Designing a nanobody against a PqqD family peptide chaperone

The surface this nanobody covers joins an exposed β-strand to the end of a neighbouring helix, with hydrophobic side chains between them and glutamates along the border. It belongs to the HPr-rel-A system PqqD family peptide chaperone from Nitrosomonas sp.

Target sequence: MVEGFYPTQAHYSSFVEECWKTLNYGSLIIEEWDGEFTVFQPDAGKTHYLNEMSVQILIYIENNAPAALSTADICDYLVKKFQLQTDTAFPKQINKTLRRFDELGLVKQIS

Starting nanobody: QVQLVESGGGLVQAGGSLRLSCAASGSIDSILSSGWYRQAPGKQRELVATILSSGSTYYADSVKGRFTISRDNAKNTVYLQMNSLKPEDTAVYYCRHFIRGGSILQFYWGQGTQVTVSS

A model of the two together, with the target as the first chain:
């Protein structure tokens, strides 16, 4: 479990407890060019163009597989990794990315 | 091209210890994370422990307090110290490294090493 805590205690939305798991289990092939990334899913034959933060989300989920990670866990990791100063909109942004990954078949929401 | 070689497995009595090693060789710019997995007969492969480049670690609940993951970056090697072994720990253990080689980031798996814990 990744330790994390948002600065404001007045607002925890239920979506930060939604949990996600990888659908790829170490099969992704990632190529970086000048800070941009392509992510290839061999089993699906799909290529995705993602920014670094999005790629780091996928890598983090993969490194913790088969354990599921909550949106909150992922946010805490990203804050530490990128040394971010964030506001209350950040968890919503990350959750939107995770829902998009689910739509694309990169992760699966399990709760 | 990258190759991973596990070693250190074998037969041990319950309560004993083993130390697994997994060395990576080939075209390696950096190792971004490493982990150990295991697969017992008739079961799915499960995560045992991971270590990130930051030094952060994760352990499955079934091994916490008994197993320790560590690494030697100069040797591109990850270790798993397994203490207080139980028959339930019997499995093939696989290492996995997440490796950058040039512009490519990719996961690589070892061949597996058998650990057998007799009662």

All structures and outcomes here are computed estimates of the interface and its quality, untested by experiment. Residues are numbered sequentially along each chain, with no antibody numbering scheme.

In the starting model, the binder's CDR3 lies along the strand, where S103 and L105 form backbone hydrogen bonds with target E32 and I30. Binder F98 rests against target I30 and I59, while binder R96 and R100 form salt bridges with target E62 and E32. Each round mutates the parent sequence, meaning the best design so far.

Round 1. What happens when CDR3 takes a lysine and a proline, S103K and F107P? Prediction: the variant scores far below the parent sequence. Binder S103 pairs its backbone with target E32, and binder F107 lies against target G26 and E62, but the mutant cannot be placed reliably. Proline removes an aromatic ring and restricts the backbone, a plausible cost, though the lysine may also contribute. Both mutations are dropped.

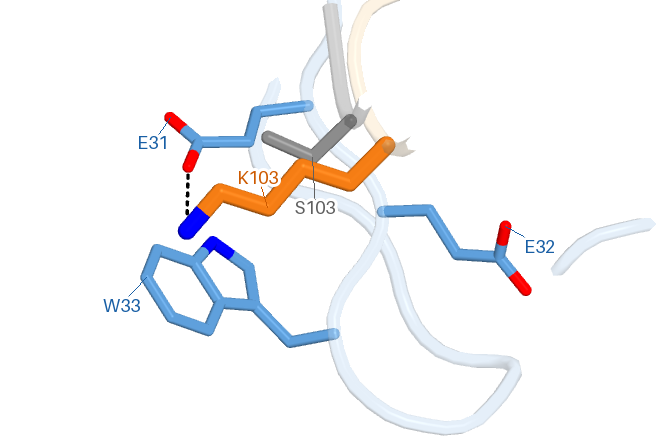
S103K is shown near target E31, E32 and W33, with the old side chain gray, the new one orange and target residues blue. Throughout, dashed lines are the polar contacts of just the one model drawn; the description keeps to bonds found in a majority of the models.

Round 2. How do larger polar side chains fare, with S33H in CDR1 and L52R in CDR2? Prediction: the pair ranks lower and is discarded. Both original residues meet target N63 at the helix end, serine through a hydrogen bond and leucine through packing. The variant has no dependable docking arrangement. Crowding around N63 is possible, but neither mutation is tested alone.

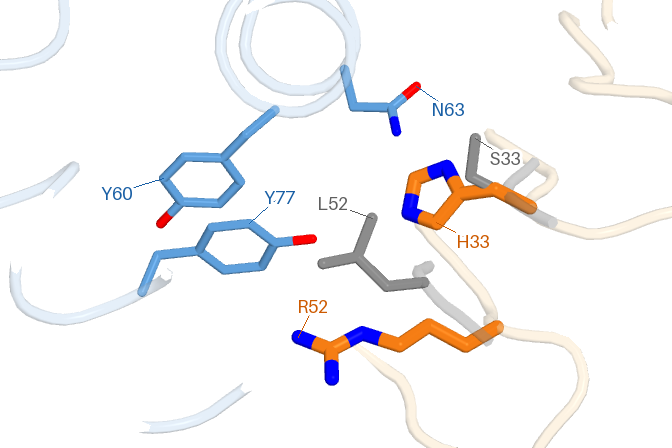
L52R and S33H appear with target Y60, N63 and Y77.

Round 3. What does a longer, unbranched side chain do in CDR3, with L105M? Prediction: it scores above the parent sequence, and L105M is carried forward. Methionine keeps leucine's backbone hydrogen bond and packing with target I30, and also reaches target F37. Its flexibility probably lets it cover more hydrophobic surface without disturbing the strand pairing.

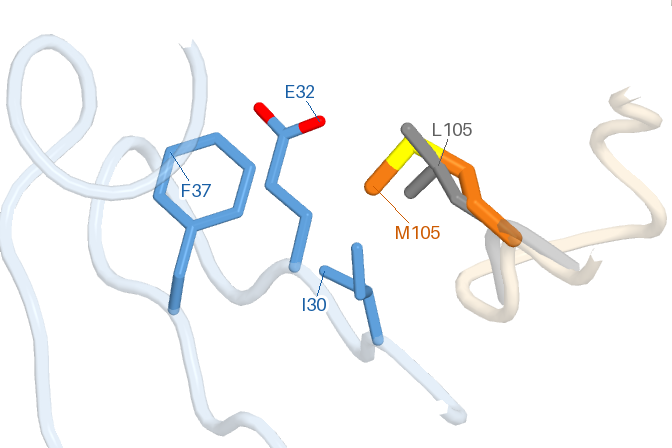
L105M is drawn beside target I30, E32 and F37.

Round 4. What if CDR3 gains a ring at one position and gives one up at another, with S103Y and F107L? Prediction: the result is far inferior by the score, and neither mutation stays. In the parent sequence, S103 hydrogen-bonds to target E31 and E32, and F107 contacts target G26 and E62. The mutant docks differently: Y103 meets the target's T97 and R100, while L107 sits against target F82 and L84. The move suggests that these mutations together undermine the original fit.

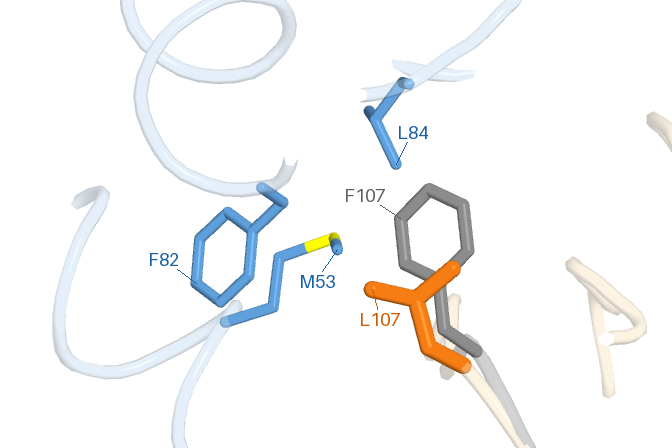
F107L is shown with target M53, F82 and L84, the earlier binder overlaid on the variant's pose.

Round 5. How does an aliphatic side chain compare with an aromatic one in CDR3, with F98I? Prediction: isoleucine ranks far lower, so phenylalanine remains. Binder F98 contacts target I30 and I59, bridging strand and helix, whereas the mutant finds no convincing placement. Hydrophobicity alone is evidently insufficient here. Isoleucine branches right beside the backbone, and that shape may fit poorly.

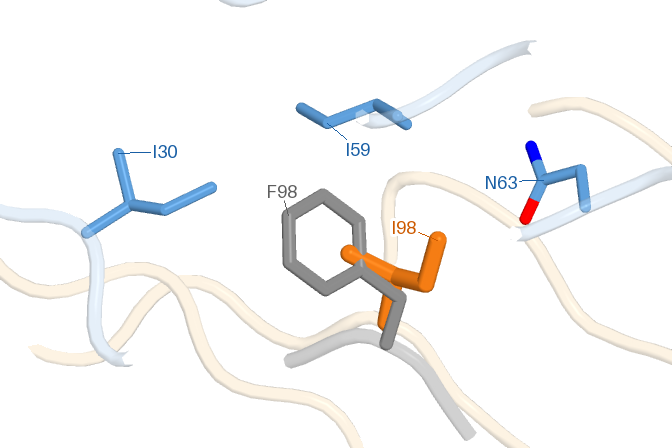
F98I appears among target I30, I59 and N63.

Round 6. What follows from R96G at the base of CDR3? Prediction: the design scores below the parent sequence and is set aside. Binder R96 forms a salt bridge with target E62 and hydrogen-bonds to its backbone. Glycine makes no lasting contact, and the binder adopts another pose. The arginine probably anchors the loop at the helix, although glycine's flexibility could matter too.

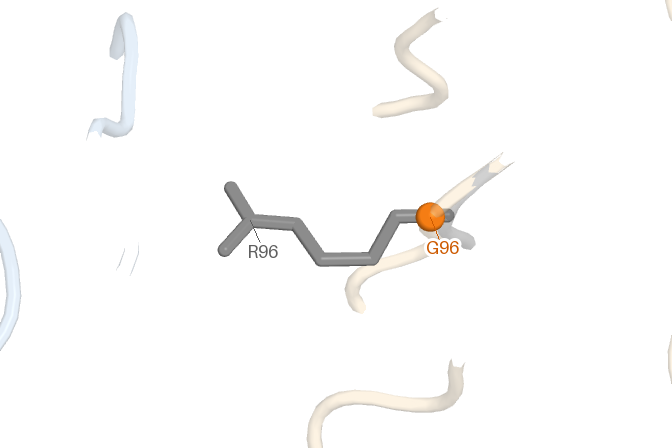
R96G is shown with the earlier binder overlaid on the variant's pose and no target residue near enough to draw.

Round 7. How does an aromatic ring do in the strand-pairing stretch of CDR3, with I104F? Prediction: it is inferior by the score, and I104 is retained. Isoleucine rests on target E31, while phenylalanine touches both E31 and target I29. These contacts do not explain the decline, but they show that touching more of the target need not improve a design.

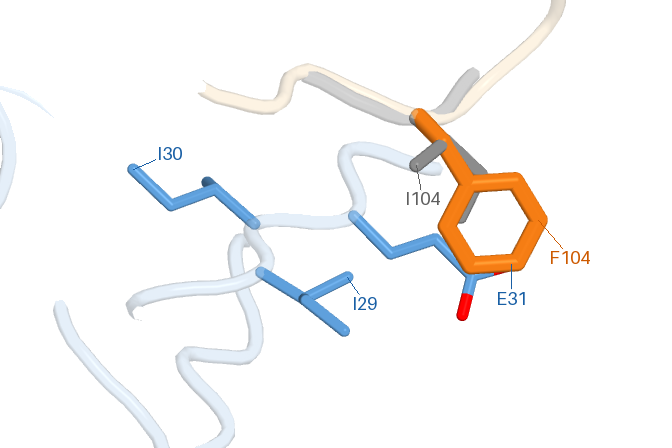
I104F is drawn with target I29, I30 and E31.

Round 8. What comes of introducing amides, S33Q in CDR1 and R100N in CDR3? Prediction: this variant ranks far lower and is dropped. Binder S33 hydrogen-bonds to target N63, and binder R100 pairs with target E32, but no trustworthy complex emerges after mutation. Asparagine cannot supply arginine's charge, and glutamine may be too long for the serine's place. Their separate effects are unknown.

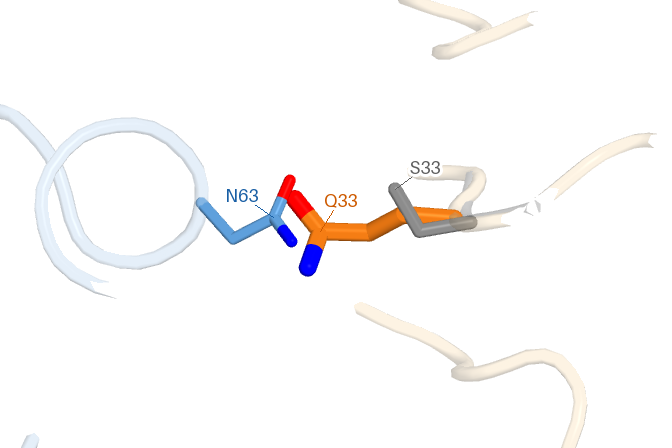
S33Q is shown beside target N63, with the variant overlaid on the earlier design's pose.

Round 9. What do leucines bring to CDR2 and CDR3, as Y59L and R96L? Prediction: together they score below the parent sequence, which stands. Binder position 59 has no stable target contact before or after. At position 96, the salt bridge and hydrogen bond to target E62 give way to a glancing contact with target L84 in a changed pose. As in round 6, losing the arginine is a likely cause, though Y59L may share the blame.

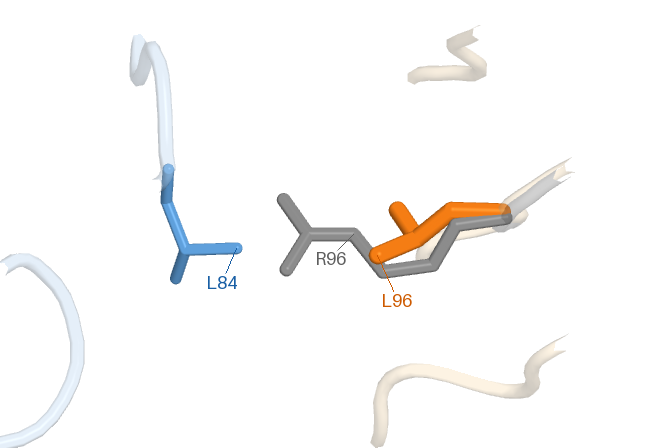
R96L appears near target L84, with the earlier binder overlaid on the variant's pose.

Round 10. Where does Y58F in CDR2, combined with F107P in CDR3, leave the design? Prediction: it falls far below the parent sequence by the score, and neither mutation is kept. Binder Y58 has no persistent target partner, while F107 lies against target G26 and E62. The variant's placement is uncertain. F107P is common to this round and round 1, which casts suspicion on proline without isolating it.

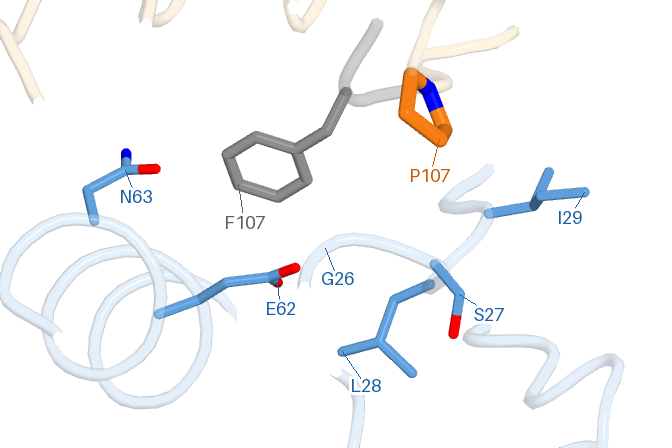
F107P is drawn with target G26, S27, L28, I29, E62 and N63.

Round 11. How does CDR3 respond to a larger ring, F98W? Prediction: tryptophan ranks far lower and is rejected. Phenylalanine fits against target I30 and I59, but with tryptophan the model settles on no reliable complex. Taken with F98I, this suggests a site sensitive to both size and shape.

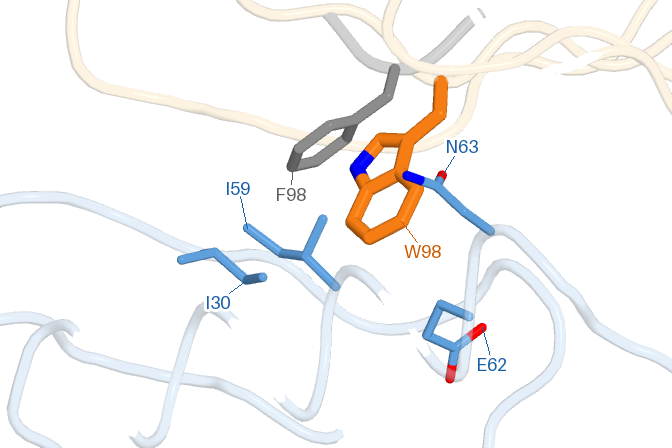
F98W is shown among target I30, I59, E62 and N63.

Round 12. What about S103N together with F107W, both in CDR3? Prediction: the pair is superior by the score, and both join the parent sequence. Binder N103 keeps the backbone pairing with target E32, though serine's hydrogen bond to target E31 is lost. Binder W107 retains the contacts with target G26 and E62, extends to L28, I30 and I59, and hydrogen-bonds to N63. A broad indole ring with an NH donor seems well suited to this hydrophobic patch and its polar rim, but the gain belongs to the pair.

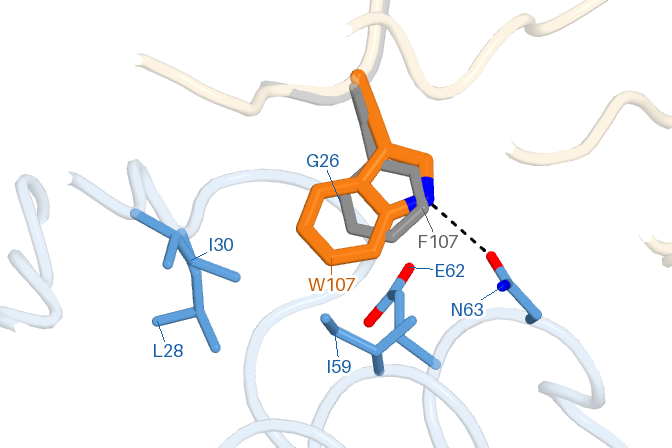
F107W appears with target G26, L28, I30, I59, E62 and N63.

Round 13. What results when Y58F in CDR2 accompanies I104N in CDR3? Prediction: the variant scores below the parent sequence and is left behind. Binder position 58 makes no consistent contact with either ring. Binder N104 still rests on target E31, as isoleucine does, and adds a hydrogen bond to it. The contacts leave the loss unexplained, although an exposed hydrogen bond often gains little over bonding to water.

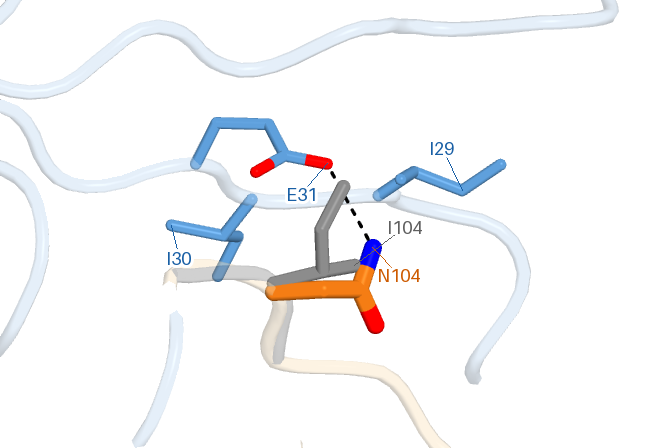
I104N is drawn beside target I29, I30 and E31.

Round 14. What does negative charge in CDR2 do, with L52D and Y58E? Prediction: the design ranks higher, and both mutations are carried forward. Binder L52 has no stable target contact by this stage, and neither does D52. Binder E58 just grazes target N64, where tyrosine has no regular partner, and elsewhere binder F98 regains contact with target I30. These small changes give no clear explanation, though longer-range electrostatics may play a part.

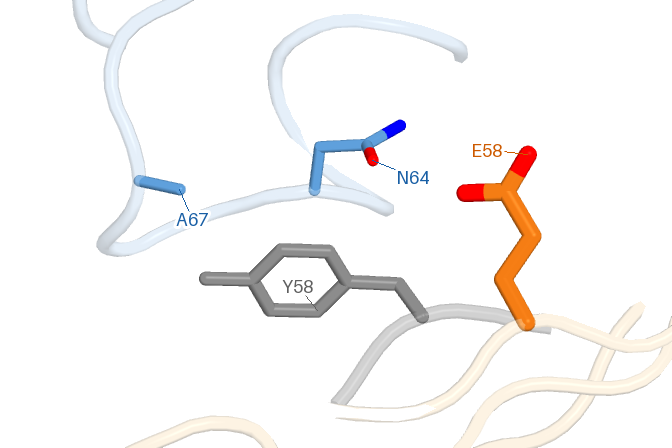
Y58E is shown near target N64 and A67.

Round 15. How does exchanging hydrophobic residues in CDR3 turn out, with F98L and M105I? Prediction: the combination scores above the parent sequence and replaces it. Binder L98 keeps target I59 but loses I30, while binder I105 keeps its backbone bond and packing with target I30 but loses F37. New contacts arise elsewhere: binder D52 forms a salt bridge with target K81, framework Y37 hydrogen-bonds to the backbone of target N63, and framework Q44 meets target P66. The more compact side chains may let the nanobody settle differently against the helix, though neither mutation can take sole credit. Unlike isoleucine at position 98, leucine branches at the same carbon as phenylalanine, which may explain why it is tolerated.

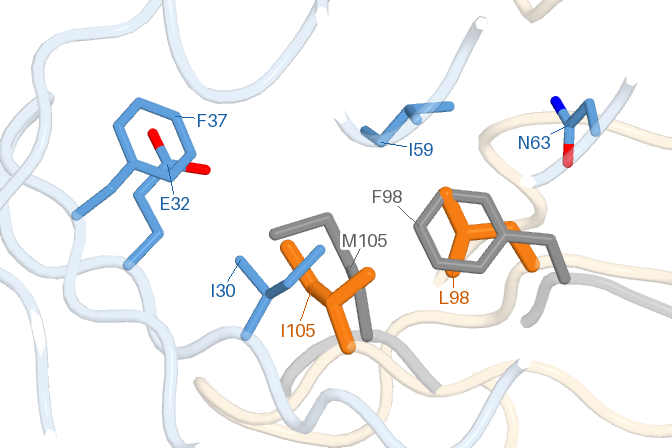
M105I and F98L appear with target I30, E32, F37, I59 and N63.

Round 16. What is the effect of I104D with Q106M in CDR3? Prediction: the variant is far inferior by the score, and the parent sequence stays. Binder I104 and Q106 lie against target E31 and I29, respectively, whereas the mutant cannot be docked with confidence. Aspartate would bring negative charge beside E31 and is a poor strand former, so it is a reasonable suspect, but methionine's part is unresolved.

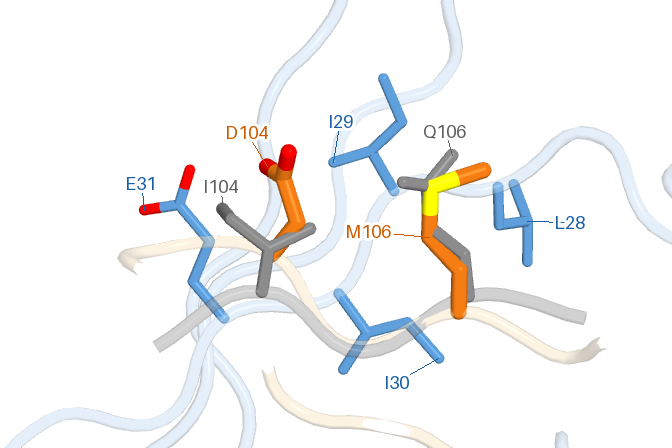
I104D and Q106M are drawn with target L28, I29, I30 and E31.

The best design overall comes from round 15. It carries L52D, Y58E, F98L, S103N, L105I and F107W, ranks far higher than the starting nanobody, and has a confidently predicted interface.

Final sequence: QVQLVESGGGLVQAGGSLRLSCAASGSIDSILSSGWYRQAPGKQRELVATIDSSGSTEYADSVKGRFTISRDNAKNTVYLQMNSLKPEDTAVYYCRHLIRGGNIIQWYWGQGTQVTVSS

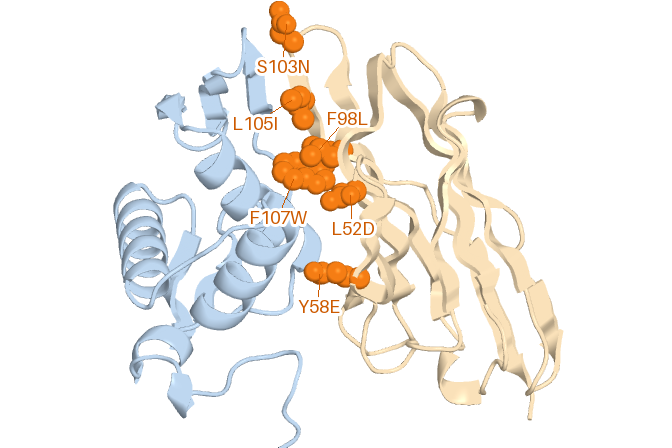
The whole final complex shows the target in pale blue and the binder in pale orange, with side chains that differ from the start as orange spheres.

What, then, does this target want from a binder? The predictions favor a CDR3 that pairs with the exposed strand, using the backbone at positions 103 and 105 to meet target E32 and I30. Along that stretch they favor a small polar residue at 103, isoleucine at 104 and a hydrophobic side chain at 105. Between strand and helix, they favor tryptophan at 107, introduced alongside N103, and either phenylalanine at 98 or leucine paired with I105.

Around this core, the preferred models keep binder R96 and R100 opposite target E62 and E32, and binder S33 and Y37 hydrogen-bonded to target N63. They also favor an acidic CDR2, with D52 ultimately meeting target K81 and E58 hydrogen-bonding to target Y60.

The predictions disfavor losing R96, placing isoleucine or tryptophan at 98, and placing phenylalanine at 104. With less certainty, because these mutations come only in pairs, they also disfavor proline or leucine at 107, asparagine or aspartate at 104, large residues at 33 or 103, and removing the charge of binder R100.